# Designing an antibody Fv against a Lapidilactobacillus NUDIX hydrolase

The target is a NUDIX hydrolase from Lactobacillaceae genus Lapidilactobacillus: MNDFKETVVNDELIYQGHILDVHQQTVTLPNGKSAYRDIIKHHGAVAVLALLDQDHAFFVRQWRAPLNHETVEIPAGKIDPNETDPLAVAKRELNEEIGYAADSWRLLSRFYSSPGFATEKMHLYLATDLHELPQKRSLDPDEFLEVKVLTLKQIQTLLQQSDFIDAKTLLAVKYWEQLSDKEDQHEA

Starting Fv, numbered sequentially along each chain: VH: QVQLVQSGGEVKKPGASVKVSCKASGYTQNILFASWVRQAPGQGLEWMGWIIGNNENTKYAQKVQGRVSMTIDTHTSTANMELRSLRSDDTAVYYCAKRIYDPDSSSGSPGLNVWGQGTTVTVSS VL: DVVMTQSPLSLPVTLGQPASISCRSSQSLPYYNSSNYLSWFQQRPGQSPRRLIYKASNRASGVPDRFSGSGSGTDFTLKISRVEAEDVGVYYCMQYLQLTYTFGGGTKVEIK

Here is the predicted structure of the unmutated complex.
Amino acid sequence: MNDFKETVVNDELIYQGHILDVHQQTVTLPNGKSAYRDIIKHHGAVAVLALLDQDHAFFVRQWRAPLNHETVEIPAGKIDPNETDPLAVAKRELNEEIGYAADSWRLLSRFYSSPGFATEKMHLYLATDLHELPQKRSLDPDEFLEVKVLTLKQIQTLLQQSDFIDAKTLLAVKYWEQLSDKEDQHEA
Amino acid sequence: QVQLVQSGGEVKKPGASVKVSCKASGYTQNILFASWVRQAPGQGLEWMGWIIGNNENTKYAQKVQGRVSMTIDTHTSTANMELRSLRSDDTAVYYCAKRIYDPDSSSGSPGLNVWGQGTTVTVSS
Amino acid sequence: DVVMTQSPLSLPVTLGQPASISCRSSQSLPYYNSSNYLSWFQQRPGQSPRRLIYKASNRASGVPDRFSGSGSGTDFTLKISRVEAEDVGVYYCMQYLQLTYTFGGGTKVEIK
């Protein structure tokens, strides 16, 4: 029983962008009245907490045009419209951005980044057993990034001091804290 | 196959510096990781440090902290290790080593699987 | 740092007889995924180290099947089922749970 369901009665494409589409829907509310919904359609993305060891992980420094500023983030990439396997996308993105592969992968979380207006679904993976690839796929010509290796303490400090931290990186670091606490509970 | 070829052996006086180079072949991209290990005569293997990516990502063993610098020259696919203020107990064979994807491993495990041939550094007055 | 302790330090062996080398770590080597991050290396006289075993029990490509690794947690063993003349050298265990790699003290295998 869907007491809060809104029924779409019109769906108009307003803008077709390179990575997203903007739609305006006319909906019928549960009380029978009409409303507009501005919706950003996006195919989703992957992000990777890539652990070199218990206390070292890969991050990337890059420019974020919407923020007009640099960020430090975990490796991440968009899912193309024809891609149906987020794990395969995550493996490809780790290769393209970092030049590494991993033998162990675990899905940590799936979440919607902004469900009030956008369909972007994030898939956050843990990657361990990392090893360097001799051949790495090139970044796109318009992509520029710097690979950073940070300790857990280093990224925690950066999160406290920066105004430009993205949510998926914050979430990944919280998972990393939990993993570190669990490993400390195991006796040698 | 990835191969590591190191620079030739050197004889140095105490207080001098030495630079050991390690050229990687079999790469189509920039070298991203190198670890350095030394072995004094008749002794075991001793880790000295690592470098990942550009020269900002390094860690050195405490025994050599402050005297060692590790770099990567991406244009020549060469890792370099410089040890300064040499002492007689720095006499050793110096190895570079890498964690590289091994297509023959069913589990694909890293762990210093490619080693250079070694560079003998002798420190004597 | 993880301390690695190897025994024996010297191992004279008769050709064709088995050999066994022990390695102990100061902390448990399994990581999040239960893999034991331990490798064994052979160093023949005058040569660089050669990896024999990774993840405690997996034989590296090109390594004869007379070499085997076992163990978990903090206690690990390398076995040579029938020692051959070419097996002379020093054997090292190494943990790679941490990027600050540490080695055992080595075991010198010789033919009596």
């Amino acid at each position: 029983m869907n007491d809060f369901k809104e029924t779409v009665v019109n769906d108009e494409l307003i803008y077709q962008g390179h990575i997203l589409d903007v739609h305006q829907q006319t909906v019928t509310l549960p009380n029978g009245k009409s409303a507009y919904r501005d919706i950003i359609k996006h195919h989703g993305a992957v992000a990777v907490l890539a652990l070199l060891d218990q206390d070292h992980a890969f991050f990337v420094r890059q420019w974020r045009a919407p923020l007009n500023h640099e960020t430090v983030e975990i490796p991440a990439g968009k899912i193309d419209p024809n891609e149906t396997d987020p794990l395969a996308v995550a493996k490809r993105e780790l290769n393209e951005e970092i030049g590494y592969a991993a033998d162990s992968w675990r899905l940590l979380s799936r979440f919607y980044s902004s469900p009030g207006f956008a369909t972007e679904k994030m898939h956050l993976y843990l990657a361990t057993d990392l090893h360097e690839l001799p051949q790495k796929r090139s970044l796109d010509p318009d992509e520029f990034l710097e690979v950073k290796v940070l300790t857990l303490k280093q990224i925690q400090t950066l999160l406290q001091q920066s105004d430009f931290i993205d949510a998926k990186t914050l979430l990944a670091v919280k998972y990393w804290e939990q993993l570190s606490d669990k490993e400390d509970q195991h006796e040698a | 196959q990835v191969q590591l070829v190191q620079s030739g052996g050197e004889v140095k006086k105490p207080g001098a510096s030495v630079k050991v180079s390690c050229k990687a072949s079999g790469y189509t991209q920039n070298i991203l990781f190198a670890s350095w290990v030394r072995q004094a005569p008749g002794q075991g293997l001793e880790w000295m440090g690592w470098i990942i990516g550009n020269n900002e990502n390094t860690k050195y063993a405490q025994k050599v902290q402050g005297r060692v610098s590790m770099t990567i020259d991406t244009h020549t696919s060469t890792a370099n290790m410089e040890l300064r203020s040499l002492r007689s107990d720095d006499t050793a064979v110096y190895y570079c080593a890498k964690r590289i994807y091994d297509p023959d491993s069913s589990s694909g495990s890293p762990g210093l699987n490619v080693w250079g041939q070694g560079t003998t550094v002798t420190v004597s007055s | 740092d993880v301390v690695m302790t190897q025994s024996p330090l010297s191992l004279p062996v008769t050709l064709g007889q088995p050999a066994s080398i022990s390695c102990r770590s100061s902390q448990s080597l399994p990581y999040y995924n239960s893999s034991n991050y331990l490798s064994w290396f052979q160093q023949r006289p005058g040569q660089s180290p050669r990896r024999l075993i990774y993840k405690a029990s997996n034989r590296a490509s090109g390594v004869p099947d007379r070499f085997s690794g076992s163990g978990s947690g903090t206690d690990f063993t390398l076995k040579i089922s029938r020692v051959e003349a070419e097996d002379v050298g020093v054997y090292y265990c190494m943990q790679y749970l941490q990027l600050t790699y540490t080695f055992g003290g080595g075991t010198k295998v010789e033919i009596k």

All structures and outcomes here are computed predictions, not measurements.

## Round 1: heavy glutamine 29 to phenylalanine, heavy serine 109 to glycine, light serine 35 to lysine

The calculation disfavors this trio, so the starting design remains the template. Light Lys35 in CDR-L1 gains a salt bridge to target Asp129. However, heavy Phe29 in CDR-H1 cannot keep glutamine's hydrogen bond to the target's Leu133 backbone, and neighboring heavy Tyr27 and Thr28 lose hydrogen bonds too. In CDR-H3, heavy Gly109 gives up a backbone bond to target Asp103.

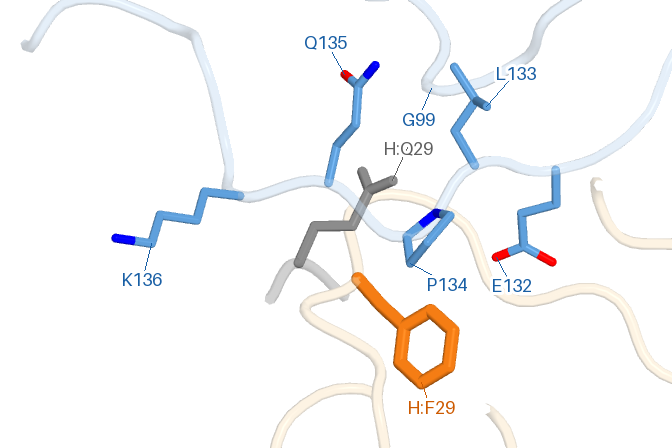
Heavy glutamine 29 to phenylalanine near target Glu132 through Lys136, with the old side chain gray, the new one orange and target residues blue. Dashes in these pictures mark polar contacts in a single prediction; the text counts only contacts that most of the models share.

## Round 2: heavy arginine 99 to glutamate, light asparagine 33 to aspartate

This pair is disfavored and dropped. Light Asp33 gains a hydrogen bond to target Ser104, while heavy position 99 only grazes the target with either side chain. Both mutations add negative charge near target Asp129 or Glu132, so repulsion is a plausible cost.

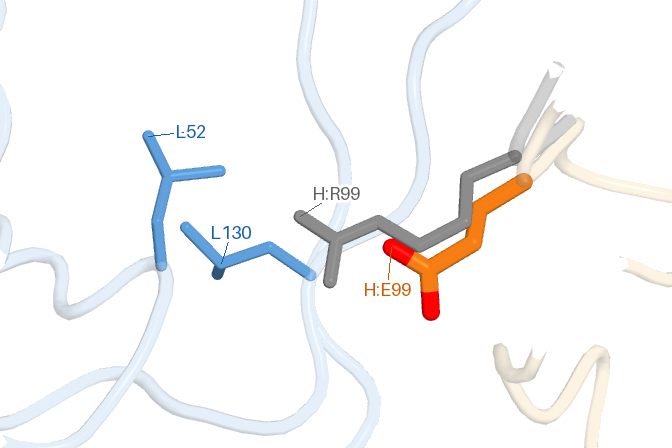
Heavy arginine 99 to glutamate, with target Leu52 and Leu130.

## Round 3: light serine 34 to glycine

The calculation is indifferent, and the template stands. Neither residue makes a lasting target contact from this CDR-L1 position, so removing the hydroxyl apparently costs little.

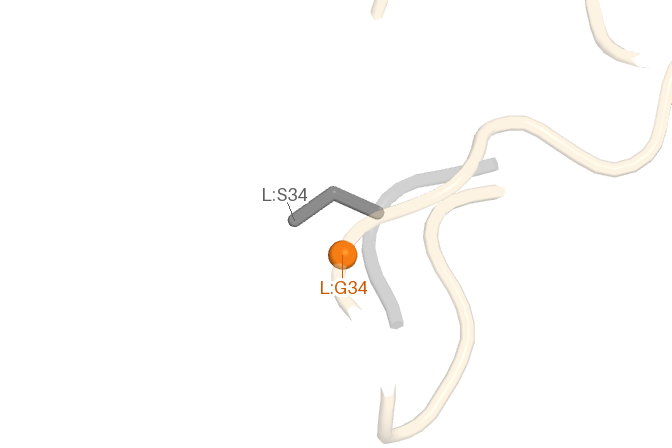
Light serine 34 to glycine, with no target residue near enough to show.

## Round 4: heavy isoleucine 52 to phenylalanine, heavy serine 109 to glycine, heavy proline 110 to tyrosine

Together these are favored by the calculation and become the template. In CDR-H2, heavy Phe52 keeps isoleucine's contacts with target Phe58 and Val149 and also reaches Val147, as suits a larger ring on a hydrophobic patch. Heavy Pro110 packed only against target His131; tyrosine adds packing on Asp129 and a hydrogen bond to Asp103. That may replace the bond heavy position 109 loses, though no mutation is tested alone.

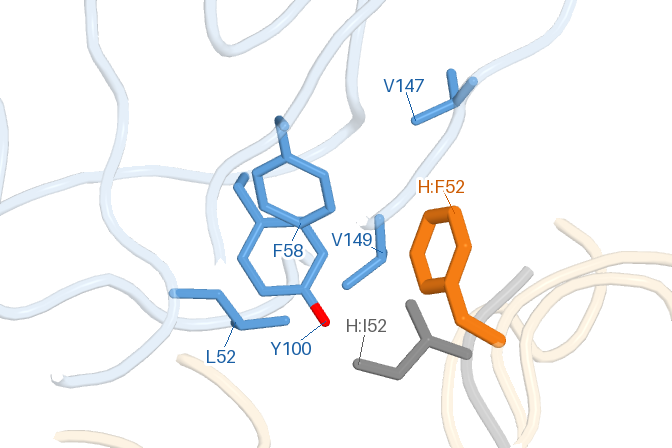
Heavy isoleucine 52 to phenylalanine among target Leu52, Phe58, Tyr100, Val147 and Val149.

## Round 5: heavy glutamine 29 to phenylalanine

On its own, this mutation is neither favored nor disfavored, and it is not kept. The ring trades glutamine's contacts with target Leu133 and Lys136 for packing on Pro134. That even exchange suggests it was not solely responsible for round 1, although the template has since changed.

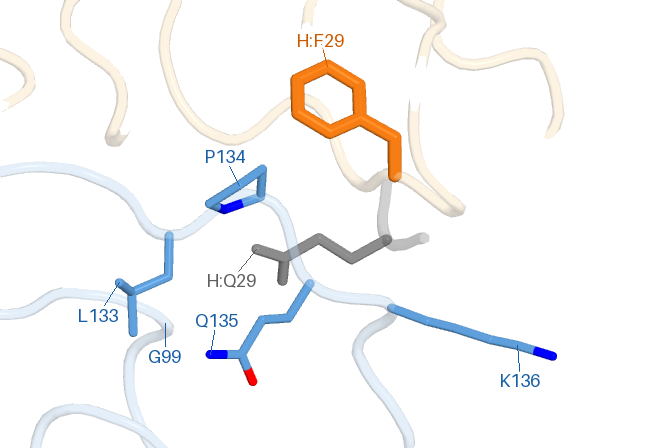
Heavy glutamine 29 to phenylalanine beside target Gly99 and Leu133 through Lys136.

## Round 6: heavy glycine 108 to proline

The calculation favors proline, which joins the template. Glycine had no persistent contact here, and proline only brushes target Asp103 and His131, so direct contact explains little. Proline restricts the backbone and may steady CDR-H3, where heavy Pro103 now packs against target Pro134.

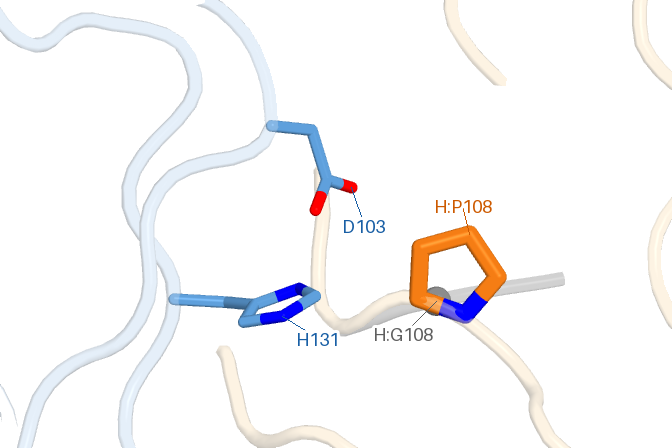
Heavy glycine 108 to proline, with target Asp103 and His131.

## Round 7: heavy tryptophan 50 to threonine, heavy tyrosine 101 to glutamine, light tyrosine 32 to methionine

This combination is disfavored and discarded. Heavy position 50 loses its packing on target His56, heavy 101 on target His131, and light 32 on target Glu183. Heavy Gln101 retains the backbone hydrogen bond to target Glu132, so the likelier problem is the surface coverage lost with three aromatic side chains.

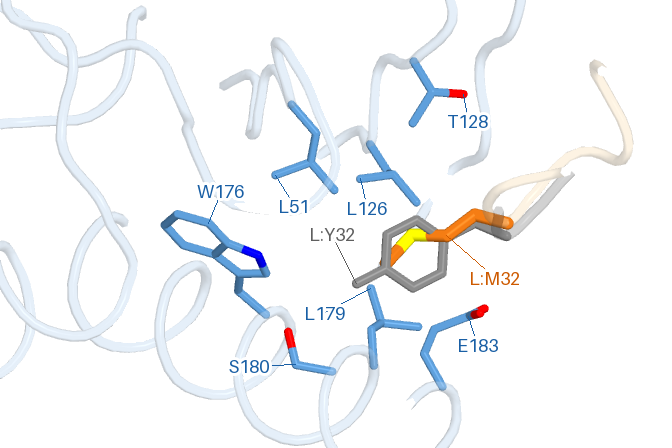
Light tyrosine 32 to methionine near target Leu51, Trp176, Leu179 and Glu183.

## Round 8: heavy glutamine 29 to threonine, heavy glycine 109 to leucine

The pair is strongly disfavored, leaving the template unchanged. Heavy Thr29 loses glutamine's packing on target Gln135, and heavy Leu109 loses glycine's backbone hydrogen bond to target His131. Other CDR-H3 contacts along target Glu132 to Pro134 disappear too, suggesting that leucine unsettles the loop.

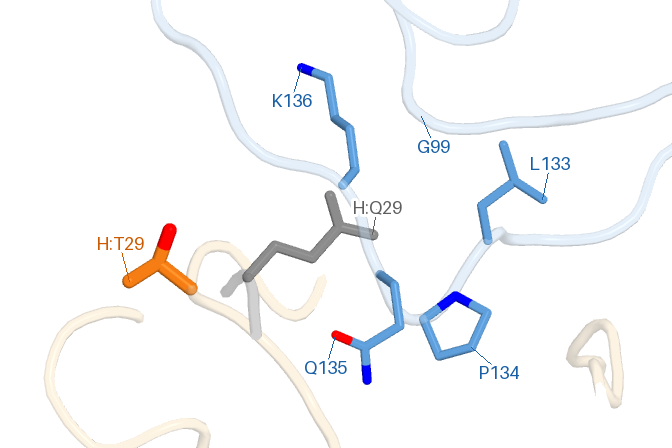
Heavy glutamine 29 to threonine beside target Gly99 and Leu133 through Lys136.

## Round 9: heavy tyrosine 110 to asparagine, light asparagine 33 to tyrosine, light leucine 97 to arginine

These three are disfavored by the calculation and set aside. Heavy Asn110 still hydrogen-bonds to target Asp103 but lacks the ring's packing. Light Tyr33 swaps hydrogen bonds to target Ser104 and Thr128 for packing on Arg106 and Leu179. In CDR-L3, light Arg97 forms a salt bridge with target Glu183 but surrenders leucine's packing and backbone bond with Gln54. The new contacts seemingly fail to repay the losses.

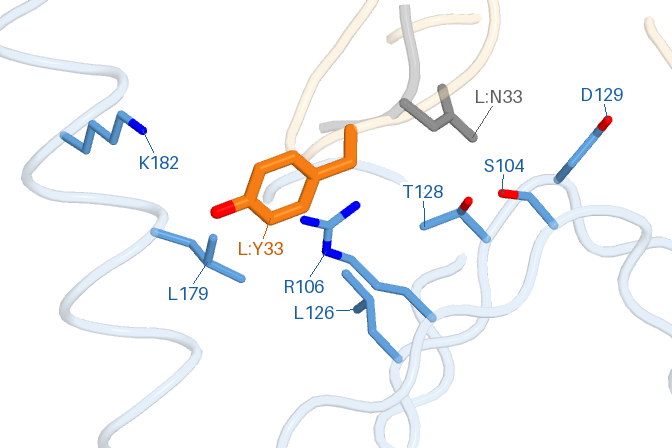
Light asparagine 33 to tyrosine near target Ser104, Arg106, Thr128 and Leu179.

## Round 10: heavy asparagine 30 to aspartate, light leucine 99 to isoleucine

The result is a tie, so the template stays. Heavy position 30 hardly engages the target either way. Light Ile99 reproduces leucine's packing on target Leu52, Asp53 and His56 and its backbone bond to Asp53, as expected of a conservative swap.

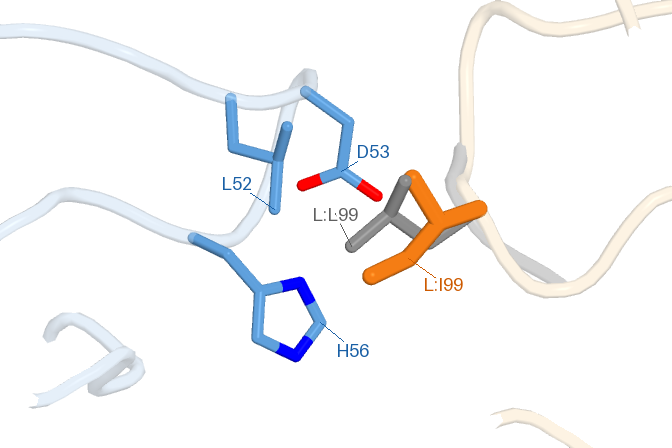
Light leucine 99 to isoleucine against target Leu52, Asp53 and His56.

## Round 11: heavy leucine 32 to valine, light tyrosine 31 to histidine, light tyrosine 37 to glycine

The calculation shows no clear preference, and none is retained. Heavy Val32 loses target Gly99 and Tyr100, light His31 loses target Leu51, and light Gly37 lets go of target Asp129. Meanwhile heavy Tyr110 gains a hydrogen bond to the target's Asp129 backbone and packing on Leu130, which may compensate.

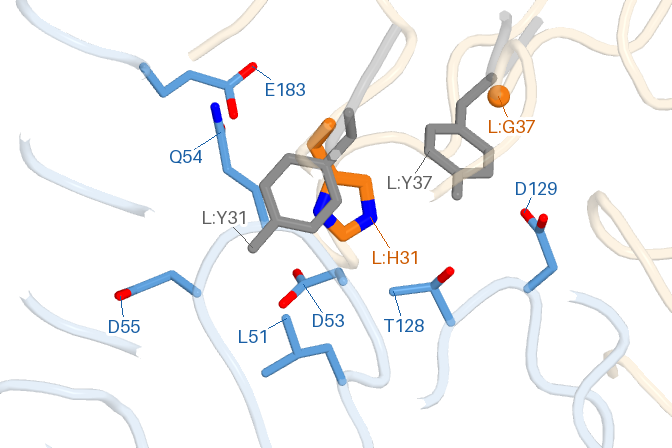
Light tyrosine 31 to histidine and tyrosine 37 to glycine, near target Leu51, Asp53, Gln54 and Asp129.

## Round 12: light tyrosine 31 to phenylalanine, light tyrosine 37 to glutamine

Favored by the calculation, this pair enters the template. Light Phe31 loses the hydrogen bond to the target's Gln54 backbone but keeps packing on Leu51, Asp53 and Gln54 and adds Thr128. Light Gln37 preserves the hydrogen bond to target Asp129 with less bulk, though light Lys55 loses its salt bridge there. Heavy Tyr110 makes the same gains as in round 11, hinting that a smaller light residue 37 gives it room.

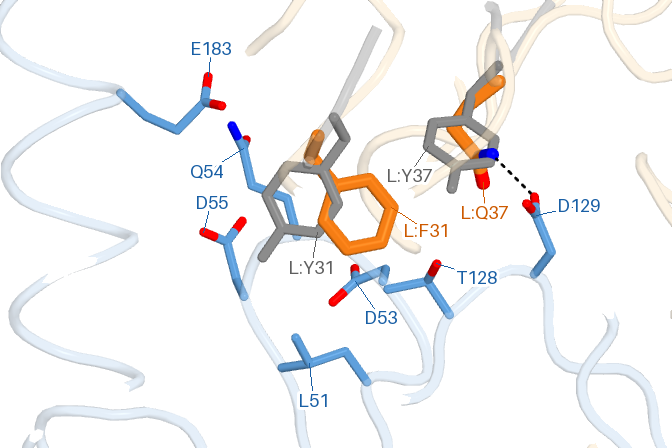
Light tyrosine 31 to phenylalanine and tyrosine 37 to glutamine, near target Leu51, Gln54, Thr128 and Asp129.

## Round 13: heavy proline 108 to phenylalanine, light serine 28 to aspartate

The calculation heavily disfavors these mutations, and both are dropped. Previously out of contact, light position 28 gains a hydrogen bond to target His186. Heavy Phe108 loses proline's slight touch on target His131, while heavy Ile100 and Tyr101 lose packing along target Glu132 to Pro134, possibly because CDR-H3 shifts.

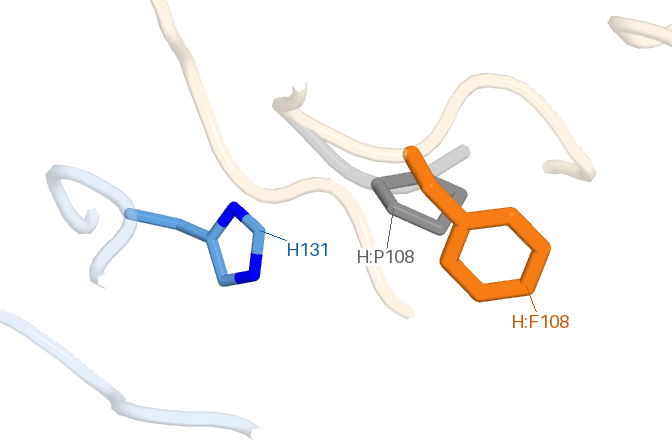
Heavy proline 108 to phenylalanine, with target His131.

## Round 14: heavy proline 108 to histidine, light serine 35 to histidine

This pair is disfavored by a wide margin and is not adopted. Light His35 forfeits serine's hydrogen bonds to target Asp129. Heavy His108 finds no stable partner, and heavy Ile100 and Tyr101 again lose packing. The repetition points to proline shaping the loop, although both replacements came with a second mutation.

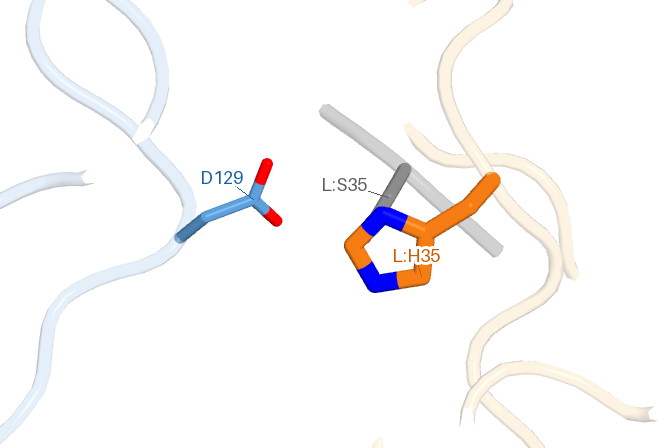
Light serine 35 to histidine beside target Asp129.

## Round 15: heavy glycine 109 to threonine, light glutamine 98 to serine

The calculation disfavors the pair, so the template holds. The shorter light Ser98 loses the hydrogen bond to target Gln54. Like leucine in round 8, heavy Thr109 loses the backbone bond to target His131, and CDR-H3 packing on target Leu133 and Pro134 thins.

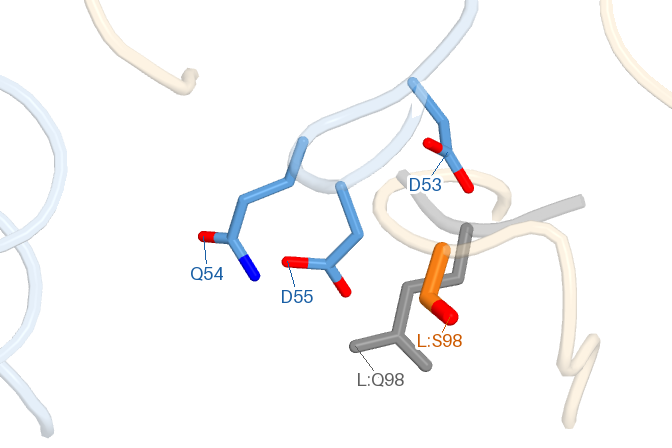
Light glutamine 98 to serine near target Asp53, Gln54 and Asp55.

## What the predictions favor

The best design comes from round 12 and is strongly favored over the start, with a confidently predicted interface. It carries heavy Phe52, Pro108, Gly109 and Tyr110, plus light Phe31 and Gln37.

Final sequence: VH: QVQLVQSGGEVKKPGASVKVSCKASGYTQNILFASWVRQAPGQGLEWMGWIFGNNENTKYAQKVQGRVSMTIDTHTSTANMELRSLRSDDTAVYYCAKRIYDPDSSSPGYGLNVWGQGTTVTVSS VL: DVVMTQSPLSLPVTLGQPASISCRSSQSLPFYNSSNQLSWFQQRPGQSPRRLIYKASNRASGVPDRFSGSGSGTDFTLKISRVEAEDVGVYYCMQYLQLTYTFGGGTKVEIK

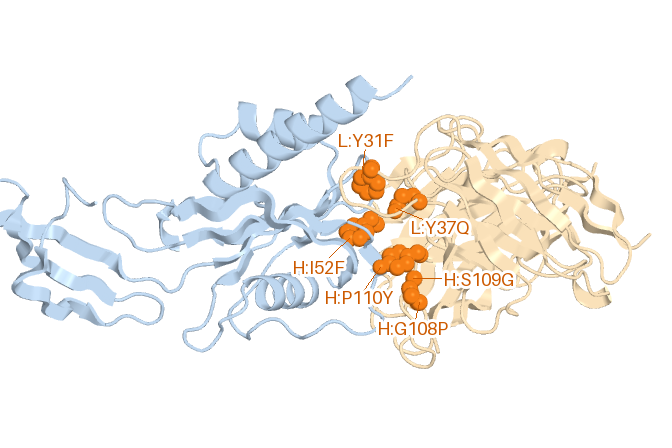
The final complex, with the target pale blue, the binder pale orange and mutated side chains as orange spheres.

The predictions favor a CDR-H3 that lies along target His131 to Pro134. Heavy Ile100 and Tyr101 supply packing, heavy Lys98 pairs with target Glu132, and heavy Pro108 and Gly109 probably set the loop's shape.

Aromatic rings suit heavy 52 against target Phe58, Val147 and Val149, heavy 50 against target His56, heavy 110 between target Asp103 and His131, and light 31 and 32 around target Leu51. Target Thr128 and Asp129 take compact hydrogen-bonding partners at light 33, 35 and 37. Target Leu52 to His56 is held by light Leu97, Gln98 and either leucine or isoleucine at light 99.

Judging from the combined mutations, the calculation argues against bulk at heavy 108 or 109, added negative charge near target Asp129 and Glu132, removing the rings at heavy 50, heavy 101 and light 32 together, and trading established contacts for a new salt bridge.